Editing an antibody Fv against a Caulobacteraceae endonuclease domain-containing protein

Target, an endonuclease domain-containing protein from Caulobacteraceae (possibly one domain of it): MPEVLVWQALRGGRLVGRRFRRQHPVGPYILDFYCDELQLAVEIDGHSHDHPDRIAHDQRRTGWLNRQGVQMIRLAARDVLADMDGALGIIRRTVGR

Starting Fv (heavy chain H:, light chain L:, each numbered sequentially; target residues take no prefix): VH: EVQLVESGGGLVQPGKSLKLSCEASGFIFWANWMHWVRQAPGRGLESVAYINRDGSTTKYADAVKGRFTVSRDNAKNLLFLQMNILKSEDTAMYYCARERLKSAYWGQGTMVTVSS VL: DIQMTQSPSSLPASLGDRVTINCQASQDIEKNVNWYQQKPGKAPKLLIYYASNLKDGVPSRFSGSGSGRDSSFTISSLESEDIGSYYCQQTWDYLWTFGPGTKLEIK

This is the structural model for those sequences.
């Protein structure tokens, strides 16, 4: 499970000392991983070819979270499985700014 | 603890310029949206400017557009307000504020008086 | 810009009274409204954010509600320390706007 692999890299402040929580609620939404001090969400997306209604829902969710000041990193599950170091690099580059 | 400390206020003549600073500590400055808000003596609160995390998006109240510029230096934890072509109507206490998930934290303000 | 109106502009009240202040936005802002208390010479103090969330450390006699264009703020039983000015604020836009304020005074 790509979510489990990413969590092993994030838990306990392992990524640049930043604390993430799993399954964190913000308003009506549950975020896969959330760093409160950075207002940063990391989402693992397993869908490669979604129905238009799912795409529209995800856009509304992202727009709403952005208006709250939450930054989103969305990672494809296949990219995590194929290149975990690359996926973590994307997160690391953001949290290290 | 979160702290926001404004500075740079004072007495200036109309038409002159002034640059305000806000020094942030106790939180991850670059991860927060920042605001300038002002209050004229005996008057209500008026938003002046907004700036996002990296400064790529800024917004200004109509009354200050073209005269004021908000900027930030994330390496130094500083927020700035460059105020050009000052008018008597700009006389106010100026606050910097941090926005976090719709909540806000405010500094104590710095007073700007524009008078001849 | 989103216009915010606020009523009443001045509110004399007695200790122990239930006090309600209303705020209206010029458009639907959902629950994107905050409420502040301000004492003379002091910075505004956030009491309520996102319509109804009580900020940590704020007494439970303060509450807020609303959605869409209309919101309200209530003090369930007025205390002497509650005297001051109260402002609503929209947070729908990146740039904030505030209501004109309500001055709460003891009769």
């Amino acid at each position: 499970m790509p979510e489990v692999l990413v969590w092993q890299a994030l838990r306990g402040g392992r990524l640049v000392g930043r604390r993430f929580r799993r399954q964190h609620p913000v308003g009506p939404y549950i975020l896969d991983f959330y760093c409160d001090e950075l207002q940063l969400a990391v989402e693992i997306d397993g869908h490669s070819h979604d129905h238009p209604d799912r795409i529209a829902h995800d856009q509304r969710r992202t727009g709403w979270l952005n208006r709250q000041g939450v930054q989103m990193i969305r990672l494809a599950a296949r990219d995590v499985l194929a290149d975990m170091d690359g996926a973590l690099g994307i997160i690391r580059r953001t949290v290290g700014r | 603890e979160v702290q926001l400390v404004e500075s740079g206020g004072g007495l200036v003549q109309p038409g002159k310029s002034l640059k305000l600073s806000c020094e942030a500590s106790g939180f991850i400055f670059w991860a927060n949206w920042m605001h300038w808000v002002r209050q004229a003596p005996g008057r209500g609160l008026e938003s002046v400017a907004y700036i996002n995390r990296d400064g790529s998006t800024t917004k200004y109240a109509d009354a200050v557009k073209g005269r004021f510029t908000v900027s930030r230096d994330n390496a130094k934890n500083l927020l700035f307000l460059q105020m050009n072509i000052l008018k008597s109507e700009d006389t106010a206490m100026y606050y910097c504020a941090r926005e976090r998930l719709k909540s806000a934290y405010w500094g104590q303000g710095t007073m700007v008086t524009v008078s001849s | 810009d989103i216009q915010m109106t606020q009523s009443p502009s001045s509110l004399p009240a007695s200790l122990g009274d239930r006090v309600t202040i209303n705020c209206q936005a010029s458009q639907d802002i959902e629950k994107n409204v905050n409420w502040y208390q301000q004492k003379p010479g002091k910075a505004p103090k956030l009491l309520i954010y996102y319509a109804s969330n009580l900020k940590d450390g704020v007494p439970s006699r303060f509450s807020g509600s609303g959605s869409g264009r209309d919101s309200s703020f209530t003090i369930s039983s007025l205390e002497s320390e509650d005297i001051g000015s109260y402002y609503c604020q929209q947070t729908w836009d990146y740039l904030w706007t505030f209501g004109p304020g309500t001055k709460l005074e003891i009769k």

All structures and binding effects described here are computed predictions, not laboratory measurements.

H:Trp33 rests against target Arg67 and Gly69. What does H:Trp33Asp do?

Prediction: The variant ranks about level with the start and is not kept. The small aspartate only grazes Asn66 and Gly69. Elsewhere, hydrogen bonds form from H:Asn32 to Gln39 and from L:Asn32 to Trp64, while those from H:Leu101 and H:Lys102 disappear, so gains and losses may cancel.

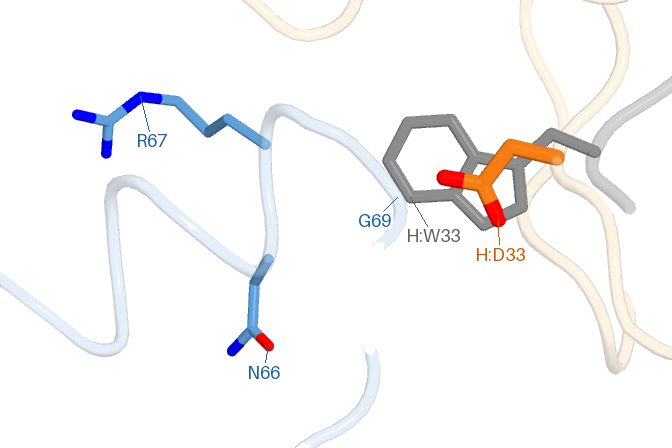
H:Trp33Asp, with the old side chain gray, the new one orange, and target Asn66, Arg67 and Gly69 blue. These views use one predicted model apiece and draw its polar contacts as dashes; the description keeps to bonds found in a majority of the models.

L:Trp96 has no consistent contact with the target. How does L:Trp96Arg fare?

Prediction: It outperforms the start in silico and becomes the parent sequence. The arginine hydrogen-bonds to the backbone of Arg67, near a helix end, where carbonyls are often free to accept a donor. This bond probably explains the gain, since the other new contacts also appeared with H:Trp33Asp, to no net benefit.

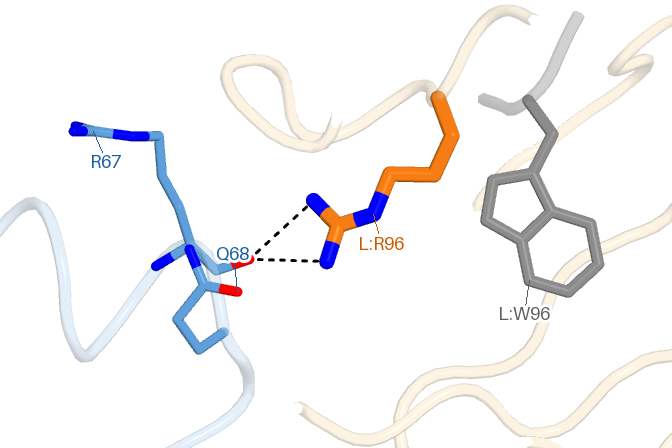
L:Trp96Arg beside target Arg67 and Gln68.

H:Ile28 lies against target Glu37 and Leu38, while H:Thr57 makes no lasting contact. What follows from H:Ile28Thr with H:Thr57Ile?

Prediction: The pair ranks better, and both edits join the parent sequence. H:Thr28 keeps the packing and hydrogen-bonds to Glu37 through both side chain and backbone; H:Ile57 stays uninvolved. A hydroxyl plausibly suits the carboxylate, though neither edit can be credited alone.

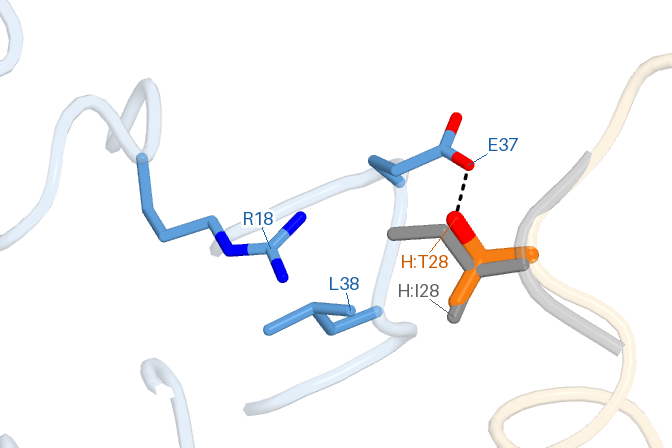
H:Ile28Thr with target Arg18, Glu37 and Leu38.

H:Trp33 now contacts target Arg67, Gln68 and Gly69. What does H:Trp33Asp do in this background?

Prediction: Here the edit is predicted to be advantageous, and it is carried forward. Aspartate again only skims Asn66 and Gly69, and H:Thr28 loses some contact with Glu37, so the contacts do not explain the gain. Perhaps an acid is more welcome now that L:Arg96 adds positive charge near Arg67.

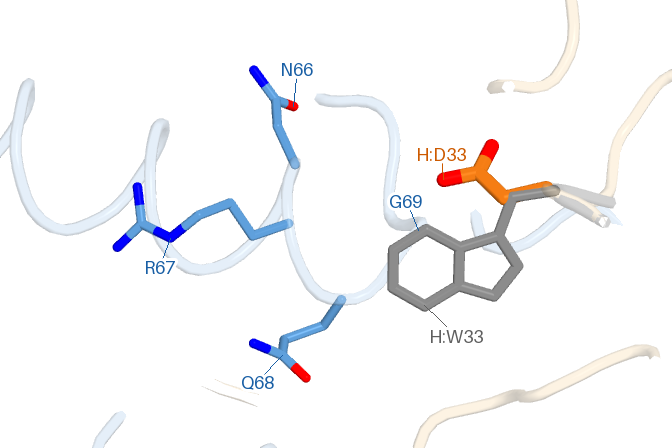
H:Trp33Asp with target Asn66, Arg67, Gln68 and Gly69.

H:Arg53 hydrogen-bonds to target Gln71 and the backbones of Leu38, Gln39 and Gly69. How does H:Arg53Lys compare?

Prediction: The ranking hardly moves, and the parent sequence stands. Lysine loses Gln71 but keeps all three backbone partners, suggesting that a positive donor among those carbonyls is what matters.

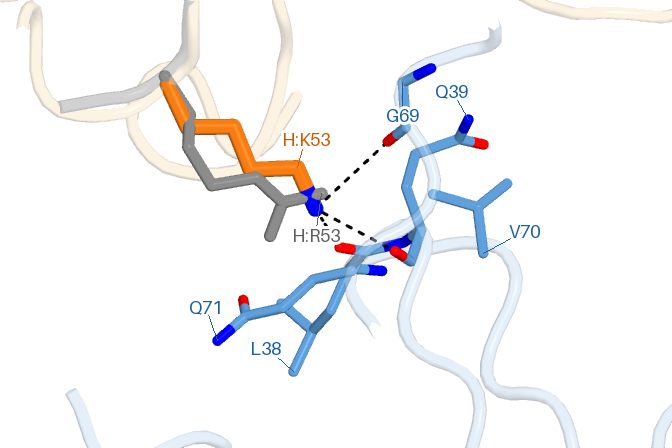
H:Arg53Lys among target Leu38, Gln39, Gly69, Val70 and Gln71.

The backbone of L:Thr91 hydrogen-bonds to target Gln68, and L:Tyr94 leans on Arg67. What comes of L:Thr91Glu with L:Tyr94Leu?

Prediction: The pair is predicted to destabilize the complex greatly and is dropped. L:Glu91 loses the bond and scarcely reaches Gln68, while L:Leu94 still meets Arg67. A new salt bridge from L:Glu30 to Arg60 does not compensate. The cost could lie in a poorly accommodated charge, the missing ring, or both.

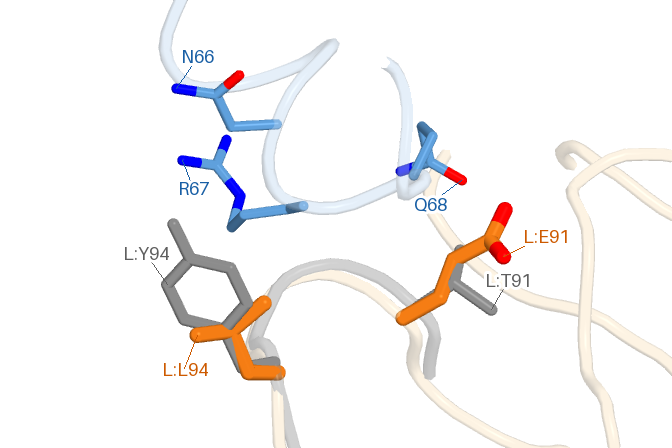
L:Tyr94Leu and L:Thr91Glu near target Asn66, Arg67 and Gln68.

L:Arg96 donates a hydrogen bond to the backbone of target Arg67. What happens with L:Arg96Lys?

Prediction: The edit is predicted to be tolerated, without gain, so arginine stays. Lysine makes the same bond, and either long, positive donor appears to serve.

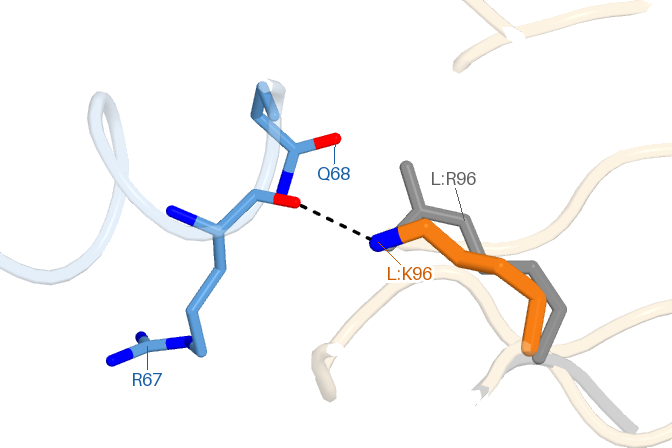
L:Arg96Lys beside target Arg67 and Gln68.

H:Asn32 hydrogen-bonds to target Gln39. H:Arg100 also touches Gln39, and holds Asp36 by a salt bridge and a bond to its backbone. Where does H:Asn32Leu with H:Arg100Lys rank?

Prediction: It ranks alongside the parent sequence, which is retained. Lysine preserves both links to Asp36, and leucine replaces the Gln39 bond with packing. H:Ala31 and H:Arg53 lose hydrogen bonds as H:Leu101 gains contacts, apparently an even trade.

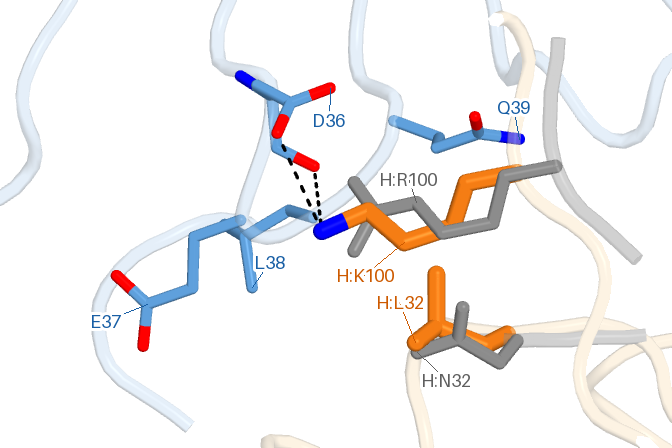
H:Arg100Lys and H:Asn32Leu with target Asp36, Glu37, Leu38 and Gln39.

L:Asp93 only brushes target Arg67. What is the effect of L:Asp93Asn?

Prediction: Little changes in silico, and the edit is left out. Asparagine is just as peripheral, so the negative charge probably contributes little despite the nearby arginine.

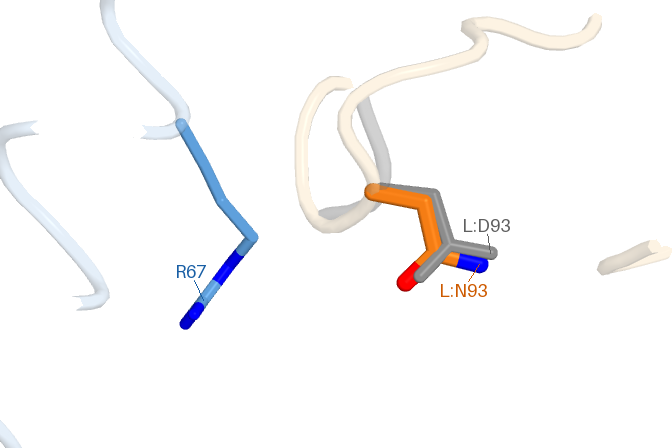
L:Asp93Asn near target Arg67.

H:Asn32 has its hydrogen bond to target Gln39 in the parent sequence. What does H:Asn32Leu do alone?

Prediction: It ranks about the same and is not adopted. Leucine settles against Gln39, and H:Leu101 gains a bond to Gln39 and contact with Tyr34. H:Ala31 loses its Gln39 bond, and H:Arg53 its bonds to Leu38 and Gln39. The rearrangement in the double variant thus seems to come from this edit.

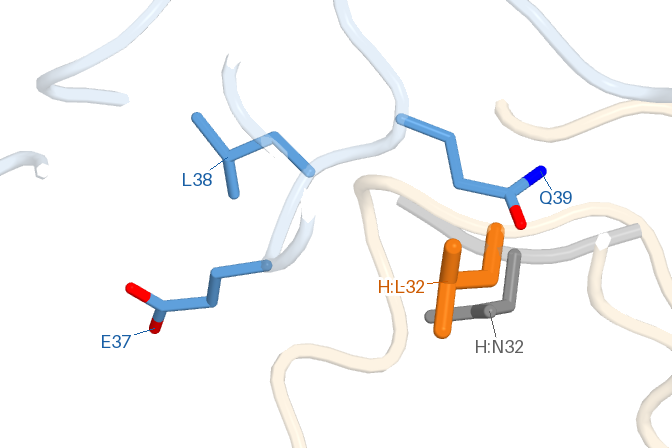
H:Asn32Leu beside target Glu37, Leu38 and Gln39.

H:Arg100 pairs with target Asp36 and lies against Gln39. What about H:Arg100Lys by itself?

Prediction: The swap is predicted to be neutral, leaving the parent sequence unchanged. Lysine reproduces the salt bridge, backbone bond and packing, so these seem not to require arginine's forked head.

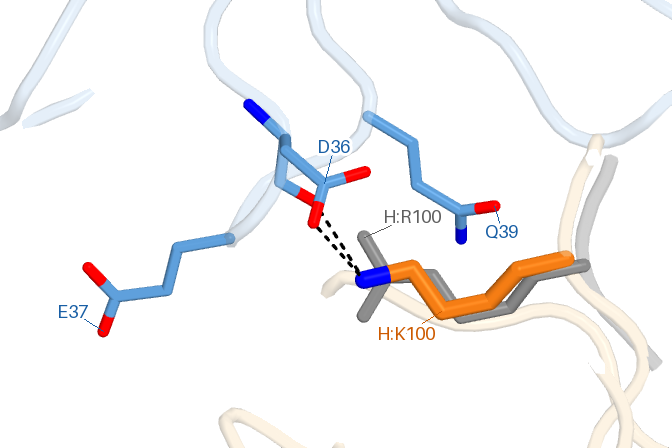
H:Arg100Lys with target Asp36, Glu37 and Gln39.

H:Ala31 touches target Leu38 and bonds through its backbone to Gln39, while L:Tyr50 covers Gly27, Pro28 and Trp64. How does H:Ala31Leu with L:Tyr50Phe perform?

Prediction: It underperforms in silico and is set aside. Phenylalanine keeps tyrosine's partners. H:Leu31 reaches Val95 but loses the Gln39 bond, H:Thr28 loses its Glu37 bond, and both H:Thr28 and H:Trp30 leave Leu38. The larger residue may displace this loop, although the edits are not tested separately.

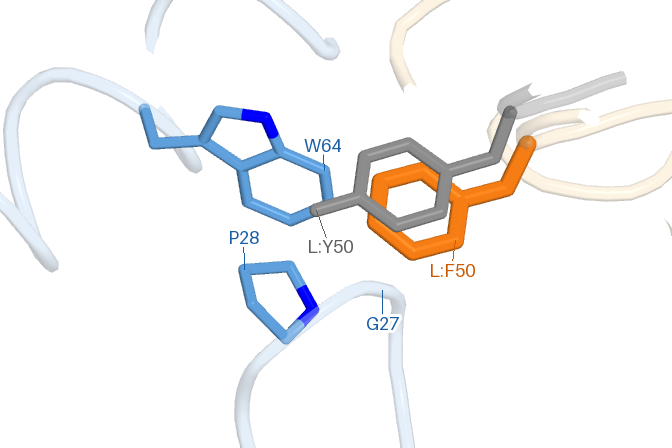
L:Tyr50Phe against target Gly27, Pro28 and Trp64.

H:Lys102 makes only glancing contact with target His24 and Pro25. What does H:Lys102Tyr change?

Prediction: The variant roughly ties with the parent sequence and is not taken up. Tyrosine lies against His24 and hydrogen-bonds to it and to the Pro25 backbone. These added contacts may merely replace interactions with water.

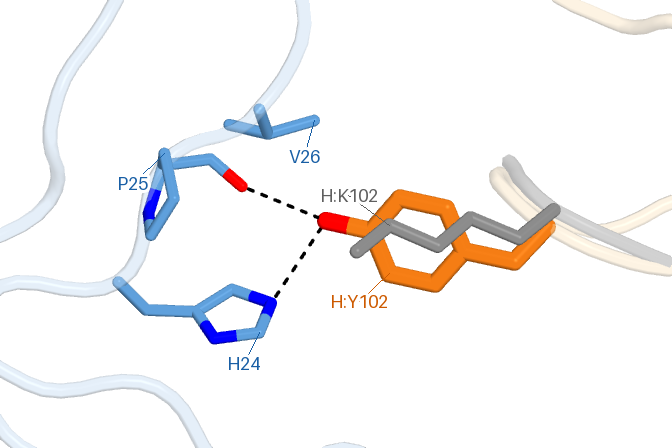
H:Lys102Tyr near target His24, Pro25 and Val26.

H:Ala31 meets target Leu38 and Gln39, and L:Arg96 bonds to the Arg67 backbone. What results from H:Ala31Asp with L:Arg96Gln?

Prediction: This pair ranks far worse and is discarded. The variant cannot be placed reliably on the target, so its contacts are unknown. An acid beside hydrophobic Leu38 and the loss of a positive donor are both possible causes.

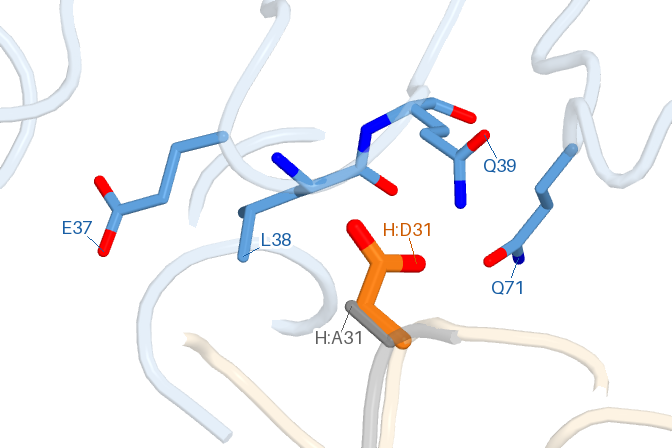
H:Ala31Asp, overlaid on the parent sequence's pose, with target Glu37, Leu38, Gln39 and Gln71.

H:Arg100 engages target Asp36 and Gln39, and H:Leu101 nestles among Val26, Gln68 and Val70. How does H:Arg100Asn with H:Leu101Met fare?

Prediction: Together they are predicted to be tolerated, but bring no gain and are not kept. Asparagine gives up Asp36 and hydrogen-bonds to Gln39; methionine retains Val26 and Gln68. The salt bridge therefore looks dispensable, at least in this combination.

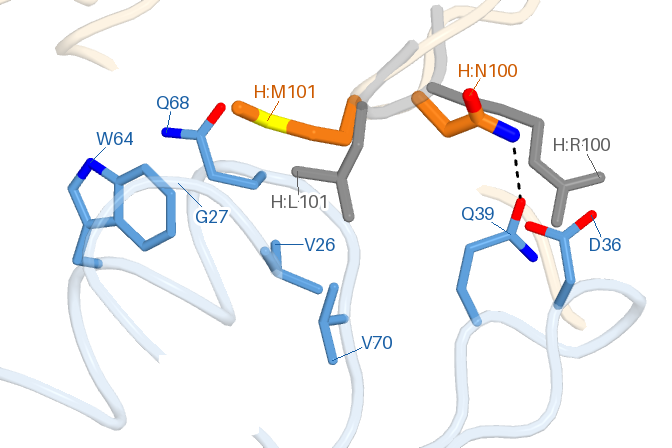
H:Leu101Met and H:Arg100Asn amid target Val26, Gly27, Asp36, Gln39, Trp64, Gln68 and Val70.

H:Thr28 hydrogen-bonds to target Glu37 and touches Leu38. Where does H:Thr28Lys land?

Prediction: It performs much like the parent sequence in silico, and threonine remains. Lysine lies along Glu37 and Leu38 without the hydrogen bond, close to the like charge of Arg18. Its packing may offset these drawbacks, or the bond may matter little.

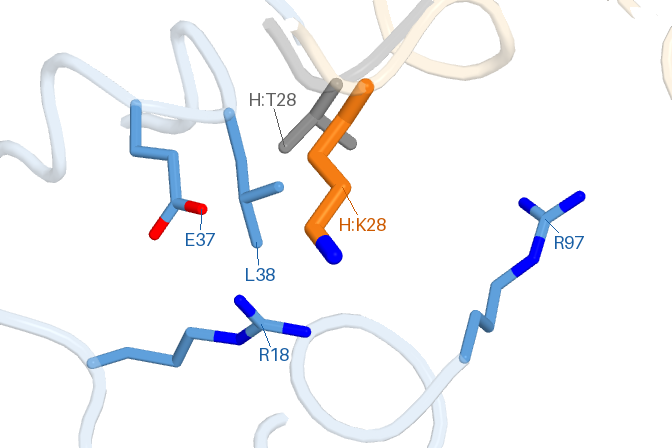
H:Thr28Lys with target Arg18, Glu37, Leu38 and Arg97.

L:Tyr94 sits against target Arg67. What follows from L:Tyr94Thr?

Prediction: The edit is predicted to be damaging, and tyrosine stays. Threonine still touches Arg67, but probably cannot match the broad face that a ring offers an arginine. This would also fit the earlier variant containing L:Tyr94Leu.

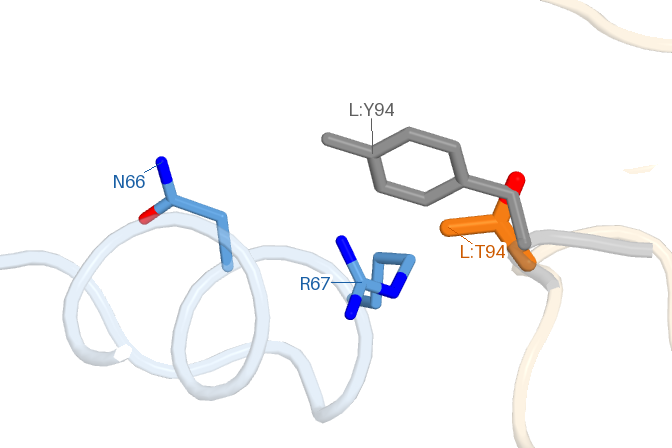
L:Tyr94Thr beside target Asn66 and Arg67.

L:Asn32 hydrogen-bonds to target Trp64. What is the effect of L:Asn32Phe?

Prediction: The variant underperforms by a wide margin in silico and is rejected. Phenylalanine contacts Pro28 and Trp64, but the hydrogen bond is gone and L:Tyr50 no longer meets Trp64. The bulky ring probably removes a polar partner and crowds its neighbour at once.

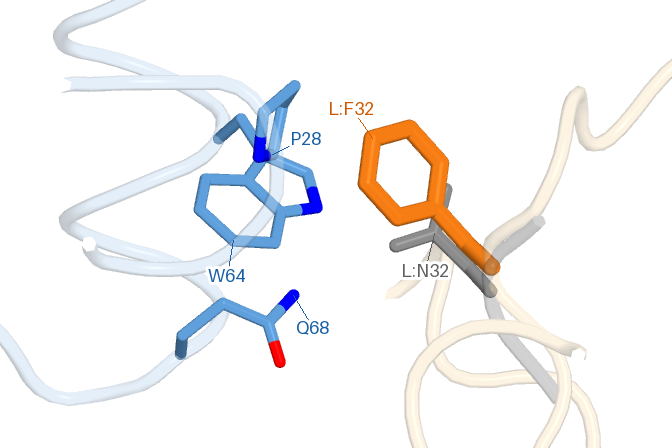
L:Asn32Phe with target Pro28, Trp64 and Gln68.

The best design overall carries H:Ile28Thr, H:Trp33Asp, H:Thr57Ile and L:Trp96Arg. It ranks far better than the start, and its interface is predicted with confidence.

Final sequences: VH: EVQLVESGGGLVQPGKSLKLSCEASGFTFWANDMHWVRQAPGRGLESVAYINRDGSITKYADAVKGRFTVSRDNAKNLLFLQMNILKSEDTAMYYCARERLKSAYWGQGTMVTVSS VL: DIQMTQSPSSLPASLGDRVTINCQASQDIEKNVNWYQQKPGKAPKLLIYYASNLKDGVPSRFSGSGSGRDSSFTISSLESEDIGSYYCQQTWDYLRTFGPGTKLEIK

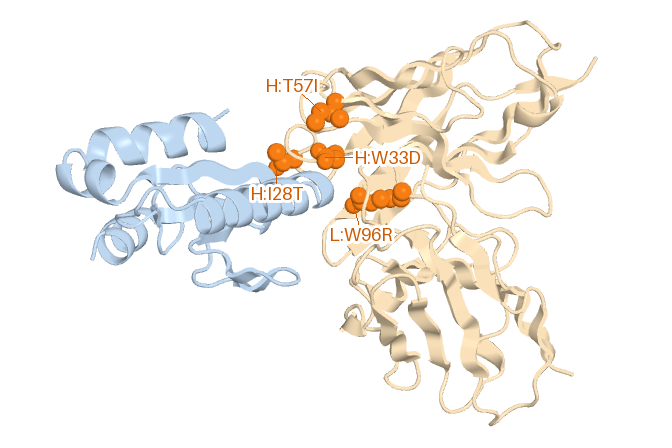
The final complex, target pale blue and binder pale orange, with side chains that differ from the start as orange spheres.

Against this target, the predictions favor long, positive donors facing its backbone: arginine or lysine at H:53 for Leu38, Gln39 and Gly69, and at L:96 for Arg67. Along the helix from Trp64 to Gln68, they favor small, polar L:Asn32 and aromatic L:Tyr94, supported by backbone bonds from L:Thr91 and L:Trp92. Packing comes from H:Trp30 and compact H:Ala31 at Leu38, H:Leu101 at Val26, and L:Tyr50 at Pro28 and Trp64. Aspartate is preferred to tryptophan at H:33 only with the other retained edits present.

H:28, H:32, H:100 and H:102 accept quite different side chains, and extra contacts need not improve predicted binding. The predictions argue against a bulky ring at L:32 and against losing the tyrosine at L:94. On the weaker evidence of paired edits, they also discourage bulk or negative charge at H:31, an acid at L:91, and removing the positive charge at L:96.